The target is the ribosome maturation factor RimM from Desulfovibrionaceae.

Target sequence: MTTRRTDGFIQVGGVAKPHGIRGEFCIKSYADSPSLFGSVAALFLQDGNKPPKPFVLRSWREHKGLVLLKCQGVDDRDEAEALRGFAVLVHEDDLPAPEEGQHYLYEMLGCRVRLQDGADLGTLEQFFETAEQDTWVIITDDGKEILLPAVPEFVLDVDLDEEVILVDPPEGLIDLYLNPEPPQKKKPRRRTSKKKPRPPKTPQAE

Starting minibinder sequence: NLNHFDEAELLAEARRMGFTIESMEVLQSGLVFQVNARARDRDGEPWFMIFAIRKYLDGSQQIPYIYPRPLQ

Computed backbone of the complex, before any changes:
């Protein structure tokens, strides 16, 4: 079982196979978008538990669901073949700066999630990414699952050094996941008991 | 069954709030469904809406939470 890396590297893929005769090689990328490779000048390749070795990235392109890389010093097929199965890493210092107020989601996995009042919800163990809205999966210590929409107004602070995320979810949302009891027997048509969300405060869009 | 919810009720609630739903993504955790939806208001401006739907063992449902937010 691989433990969390403590050496400042993030694995972003694995070397799958050589491509061609001039040292190009294909990797299977774990990133949703290969644009990451346009943002870094160097990659690190690691053979098992040996120290990661730096490689200057000269070019990259998509190819048939893989990413083709050309690195300085990998100049023929035999050299590319020797890299098969290596982990493809990026040092965290080489990642492009996230947009203001944001953090990379994979850095946040494993953090404790706490409410503003200090109550501990559990651990951020998974997330669902969409173009419009990420949703976090928080697992409580007794194994219950909470789906938290990662709306900026609900996420107050991310402290990666302490591995703690502070959240302020909408009233009642957490209880939906933790207290699945049937509703009380009040005629639901009574009208005035319908919960109403407030429109969120909108950042200036203009 | 318990792995489905009444989508028409969700659409009707959105329309009552002044929104037309264009698309939705459904996530399920136990008896709770979270629906992430792209919508338009009456002026045609884009919104994102989050619904929580709670199912009960007798097959009934409620929508106890709706969070509309404008898209930039």
């Amino acid at each position: 079982m691989t433990t969390r890396r403590t050496d400042g590297f993030i694995q972003v893929g694995g070397v799958a196979k050589p491509h061609g005769i001039r040292g190009e090689f294909c990797i299977k990328s774990y990133a949703d978008s290969p644009s990451l490779f346009g943002s870094v000048a160097a990659l690190f390749l690691q053979d098992g538990n040996k120290p990661p070795k730096p490689f200057v990235l000269r070019s990259w392109r998509e190819h048939k669901g893989l990413v083709l890389l050309k690195c300085q010093g990998v100049d023929d097929r035999d050299e590319a073949e020797a890299l098969r199965g290596f982990a493809v890493l990026v040092h965290e210092d080489d990642l492009p700066a996230p947009e203001e107020g944001q953090h990379y989601l994979y850095e946040m996995l494993g953090c404790r999630v706490r409410l503003q009042d200090g109550a501990d919800l559990g651990t951020l163990e998974q997330f669902f990414e969409t173009a419009e809205q990420d949703t976090w999966v928080i697992i409580t210590d007794d194994g219950k699952e909470i789906l938290l929409p990662a709306v900026p107004e609900f996420v107050l602070d991310v402290d990666l050094d302490e591995e703690v995320i502070l959240v302020d979810p909408p009233e009642g949302l957490i209880d939906l996941y933790l207290n699945p009891e049937p509703p009380q027997k009040k005629k639901p048509r009574r009208r005035t008991s319908k919960k109403k969300p407030r429109p969120p405060k909108t950042p200036q869009a203009e | 069954n318990l792995n489905h919810f009444d989508e028409a009720e969700l659409l009707a609630e959105a329309r009552r709030m002044g929104f037309t739903i264009e698309s939705m993504e459904v996530l399920q955790s136990g008896l709770v469904f979270q629906v992430n939806a792209r919508a338009r208001d009456r002026d045609g401006e884009p919104w994102f809406m989050i619904f929580a739907i709670r199912k009960y063992l007798d097959g009934s449902q409620q929508i106890p939470y709706i969070y509309p937010r404008p898209l930039q």

All structures and binding outcomes described here come from computation, and none has been measured.

The first design combines the binder mutations F48Y and Y65L, and the pair is computed to be favorable. On strand 3, F48 lies against target E132 and Q133, whereas the tyrosine keeps only E132. In a loop, leucine takes over the contact of Y65 with target P170. The binder also shifts: its R69 gains a salt bridge with target E153, and its Q34 switches hydrogen-bond partner from target T135 to Y177. Neither mutation can be credited alone, and both enter the running best.

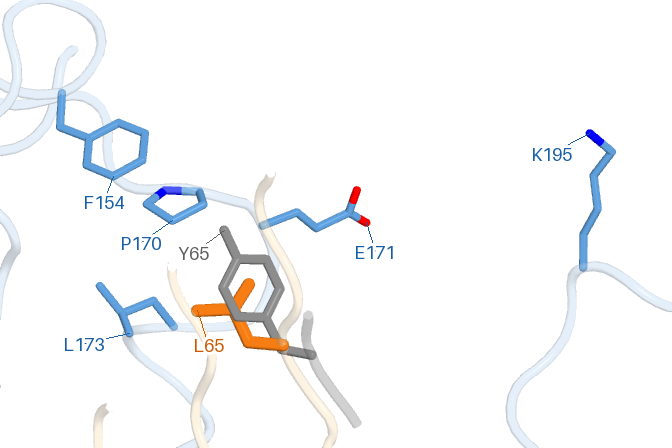
The Y65L site near target F154, P170 and L173, with the old side chain in gray, the new one in orange and target residues in blue. In every panel, a dashed line is a polar contact in that particular model; the text counts only contacts that most of the models share.

E25Q, on binder strand 1, is computed to be neutral. The glutamate touches target T130 and A131 and hydrogen-bonds to the A131 backbone. Glutamine, similar in size but uncharged, keeps only the T130 contact as the pose shifts. The backbone bond appears dispensable in this setting, and the running best is unchanged.

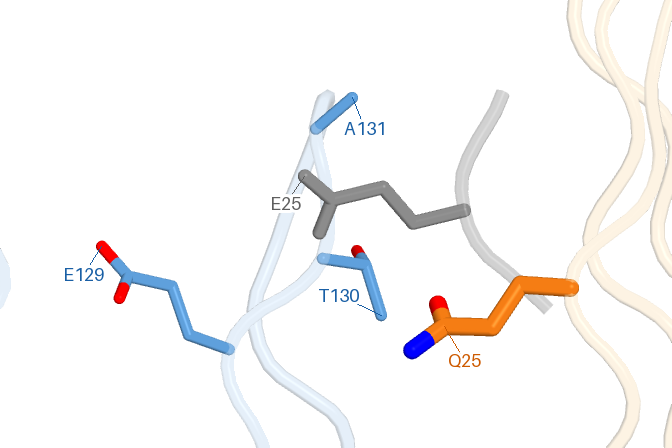
Binder mutation E25Q beside target E129, T130 and A131.

On binder strand 2, Q34E is computed to be strongly unfavorable. The glutamine rests against target L147 and P149 and hydrogen-bonds to Y177. The glutamate bonds to target T135 instead, and the repositioned binder loses the contacts of L65 with target P170 and R69 with target V151. A likely cause is the cost of drawing a charged group out of water into largely nonpolar surroundings. Q34 stays.

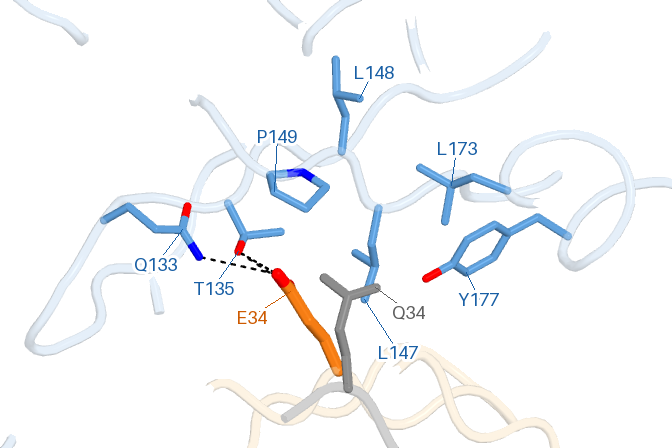
Binder mutation Q34E among target T135, L147, P149 and Y177.

The next design carries Q62R on binder strand 4, a mutation computed to be strongly favorable. The glutamine has no lasting partner, while the longer arginine reaches target L176 and P183. No salt bridge is involved, which suggests that reach and packing surface are what count. In the adjusted pose, binder Q34 returns from target Y177 to T135, and binder Y48 and R54 gain hydrogen bonds to target Q133 and the N179 backbone, respectively. These may share in the benefit. R62 joins the running best.

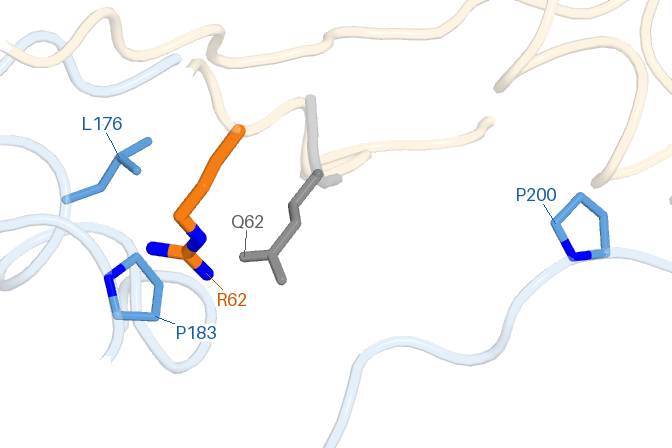
Binder mutation Q62R with target L176, P183 and P200.

Made again with R62 in place, E25Q is computed to be strongly unfavorable. As before, the bond to the target A131 backbone gives way to a simple contact with T130. This time the shift also separates binder R54 from target N179, binder Y56 from target P180 and binder R62 from target L176. Since much the same local change was harmless earlier, these distant losses may explain the difference: a mutation's effect depends on its background. E25 is retained.

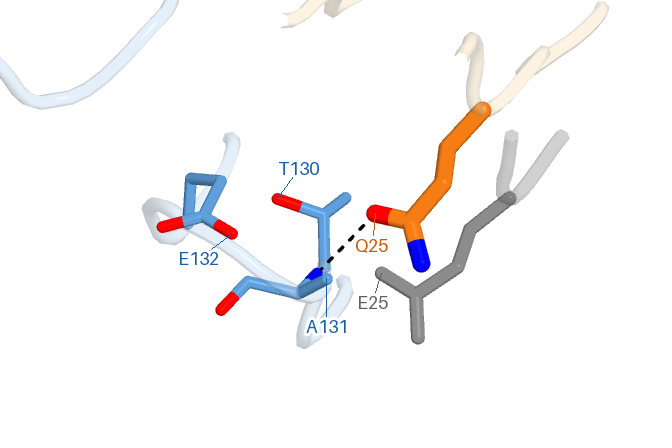
Binder mutation E25Q beside target T130, A131 and E132.

Pairing Q34E with A52S is computed to be strongly unfavorable. In the running best, Q34 hydrogen-bonds to target T135, and A52 on strand 3 just grazes target L173 and L176. The model cannot place the mutant reliably, so its contacts cannot be interpreted. The earlier Q34E result makes the glutamate a suspect, although the serine may contribute. Neither is kept.

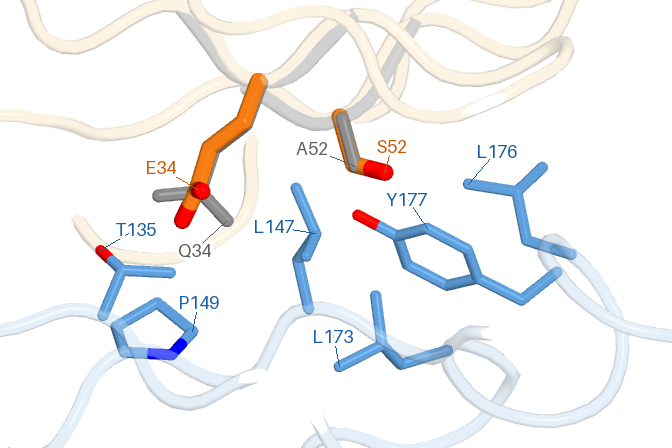
Binder mutations Q34E and A52S laid onto the earlier design's pose, with target T135, L147, L173 and L176.

A design with R54E and the reversion R62Q is computed to be unfavorable. On strand 3, R54 hydrogen-bonds to the target backbone at L176, Y177 and N179. Glutamate still touches L176 but cannot donate hydrogen bonds to backbone carbonyls. Meanwhile, binder position 62 leaves target L176 and P183 for K186 and K187 in a shifted pose. Either change could account for the decline, and both arginines remain in the running best.

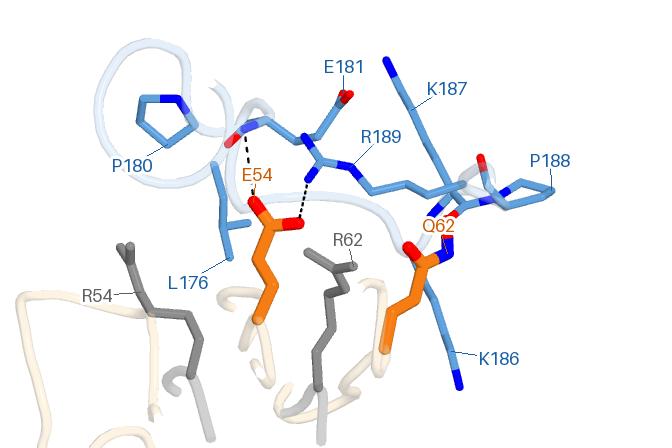
Binder mutations R54E and R62Q with target L176, P180, K186 and K187.

P68Q, on binder strand 5, is computed to be favorable. The proline only brushes target R198 and P200, and the glutamine makes no persistent target contact, so the contacts do not explain the gain. One possibility is that the strand benefits from losing a proline, which restricts the backbone and lacks an amide hydrogen. Q68 is carried forward.

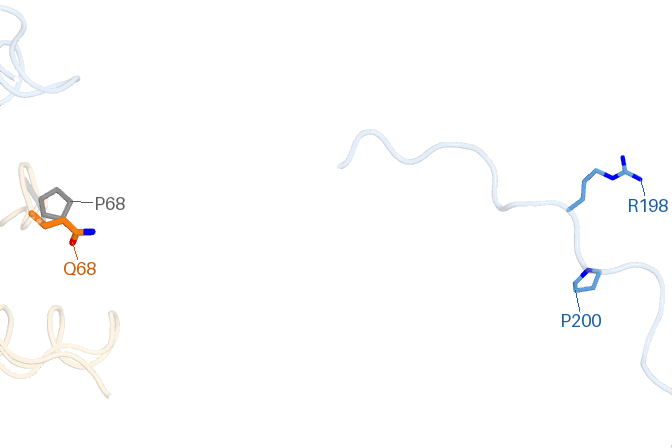
Binder mutation P68Q with target R198 and P200.

The strand 1 mutation L27Y is computed to be strongly unfavorable. The binder's leucine nestles against target F128, T130 and T135, of which the tyrosine retains only T130. Binder Y48 also loses its hydrogen bond to target Q133. This patch seems to suit a compact aliphatic group better than a long, flat ring with a polar tip, and L27 stays.

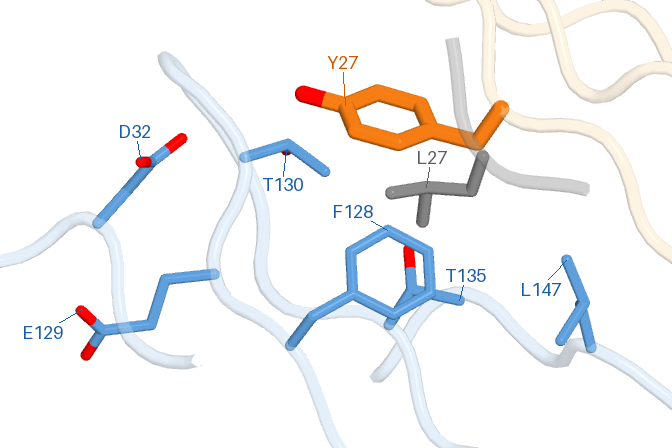
Binder mutation L27Y near target F128, T130, T135 and L147.

With R54I alone, the outcome is computed to be unfavorable. Isoleucine preserves the contact with target L176 and adds P180, but its side chain cannot replace the arginine's hydrogen bonds to the L176 and N179 backbone. Binder R62 and P64 also come away from L176. Together with the design containing R54E, this suggests that position 54 needs a hydrogen-bond donor as well as bulk. The running best keeps R54.

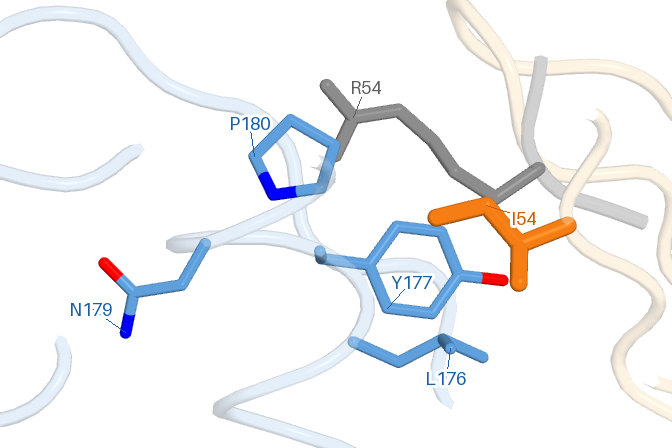
Binder mutation R54I with target L176, Y177, N179 and P180.

A52I is computed to make no appreciable difference. Where the binder's alanine scarcely reaches target helix residues L173 and L176, isoleucine sits against both. However, binder I66 loses its own contact with L173, and target L147 exchanges binder S29 for L27. Packing seems to be redistributed with little net gain, and A52 is retained.

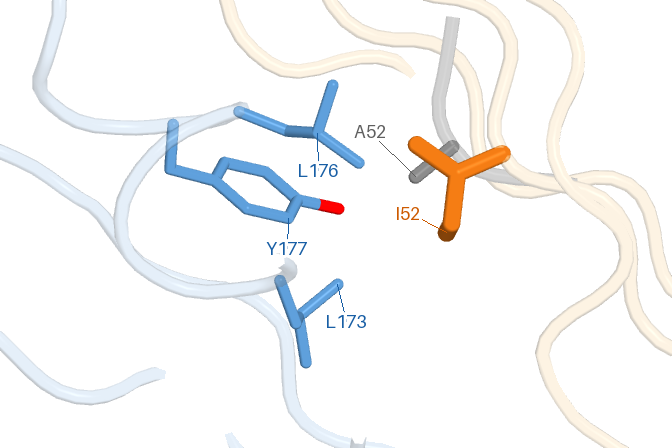
Binder mutation A52I facing target L173, L176 and Y177.

The mutation Q34Y is computed to be strongly unfavorable. The binder's glutamine hydrogen-bonds to target T135 and lies against P149, but with tyrosine the model finds no dependable arrangement of the complex. The ring may be too bulky for this site, though there are no reliable new contacts to confirm it. The running best stands.

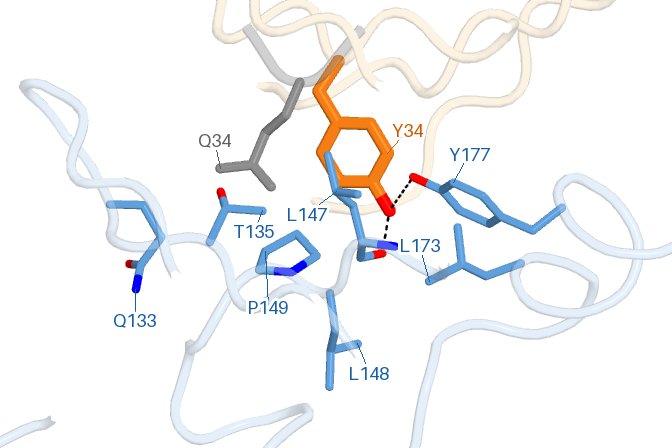
Binder mutation Q34Y among target T135, L147, P149 and Y177.

On binder strand 3, Y48Q is computed to be neutral. Like the tyrosine, the glutamine touches target E132 and hydrogen-bonds to Q133, so an aromatic ring appears unnecessary. Elsewhere, binder Q34 trades target T135 for the L147 backbone, binder R38 loses its salt bridge with E132, and binder R62 leaves target L176. Such contacts can evidently be rearranged without a net predicted cost. Y48 remains.

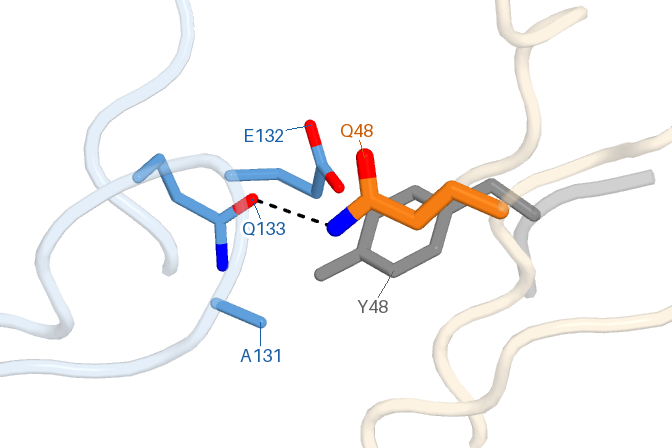
Binder mutation Y48Q beside target A131, E132 and Q133.

Together, N36S on binder strand 2 and D58Q in a loop are computed to be unfavorable. N36 is only marginally in contact with target T130 and Q133, as is D58 with target P182, and neither replacement finds a stable partner. The pose nevertheless moves, parting binder L27 from target T130 and binder P64 from target L176. The effect is probably indirect and cannot be assigned to either mutation. Both are dropped.

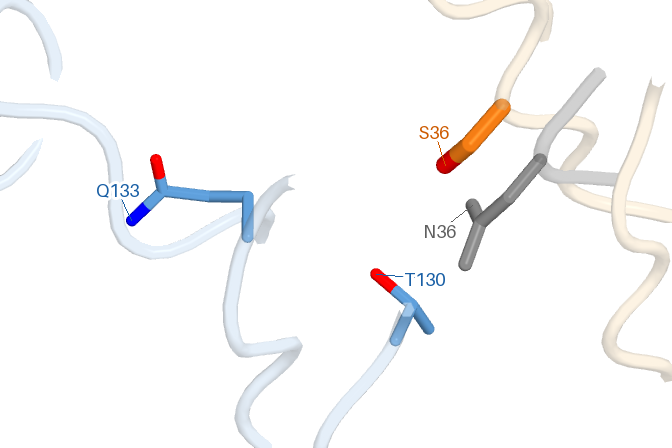
Binder mutation N36S with target T130 and Q133.

Y56V, on binder strand 3, is computed to be strongly unfavorable. The tyrosine lies along target P180, E181 and P182, while the short valine holds no consistent contact with the target. Aromatic rings pack well against prolines, and the loss of that surface plausibly drives the result. As the binder shifts, its L27 also leaves target T130 and its R62 leaves target L176. Y56 is kept.

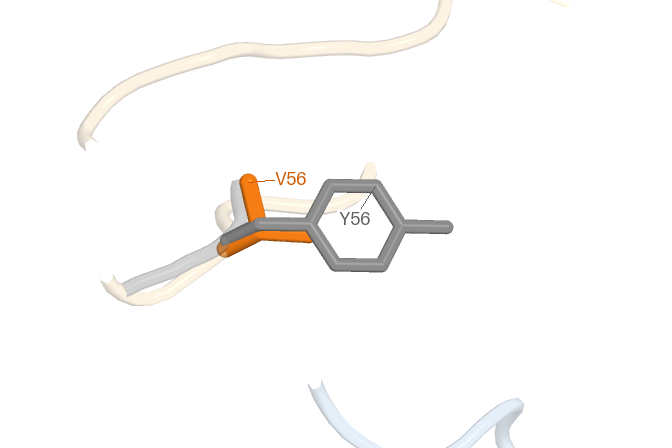
The Y56V site with the old binder laid onto the new pose and no target residue near enough to be drawn.

The combination of Q34S and Y48K is computed to be unfavorable. The binder's lysine preserves the hydrogen bond to target Q133 and forms a salt bridge with E132, although binder R69 loses its own bridge to that residue. The serine gives up the glutamine's contacts with target T135 and P149 and only skims L147 and Y177. Because position 48 tolerated glutamine, the shortened side chain at 34 is the likelier cause, but this design does not isolate it. Neither mutation is adopted.

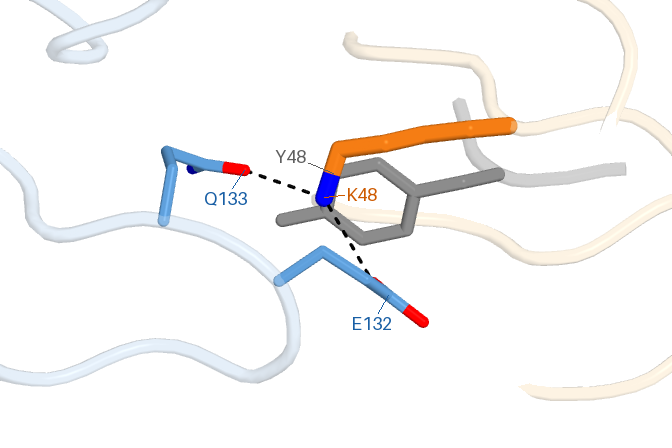
Binder mutation Y48K beside target E132 and Q133.

The best design overall carries F48Y, Q62R, Y65L and P68Q. Relative to the start, this set is computed to be strongly favorable, and the interface is predicted with confidence.

Final sequence: NLNHFDEAELLAEARRMGFTIESMEVLQSGLVFQVNARARDRDGEPWYMIFAIRKYLDGSQRIPLIYQRPLQ

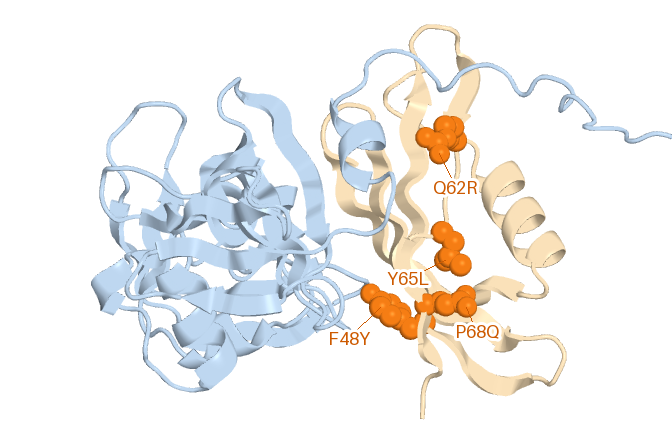
The whole final complex, with the target in pale blue, the binder in pale orange and side chains that differ from the start as orange spheres.

Against RimM, the predictions favor a binder whose strands cover the surface around target T135, L147 and P149 and extend to the helix end and proline-rich stretch from L176 to P183. On the first surface, they favor a compact nonpolar leucine at binder position 27 and a neutral glutamine at 34, which can hydrogen-bond to different partners as the pose varies. On the second, they favor arginine at binder position 54 to bond to the target backbone, tyrosine at 56 to lie along the prolines, and a long arginine at 62 to reach target L176 and P183.

Beside the target loop from T130 to Q133, glutamate is preferred at binder position 25 once R62 is present, while position 48 accepts either tyrosine or glutamine as a hydrogen-bonding partner. Glutamine is favored over proline at binder position 68 despite having no lasting target contact, and extra bulk at 52 brings no predicted gain. The binder changes the predictions argue against are a negative charge or a large ring at 34, probably a short side chain there too, tyrosine at 27, loss of the donor at 54, and a small side chain such as valine at 56.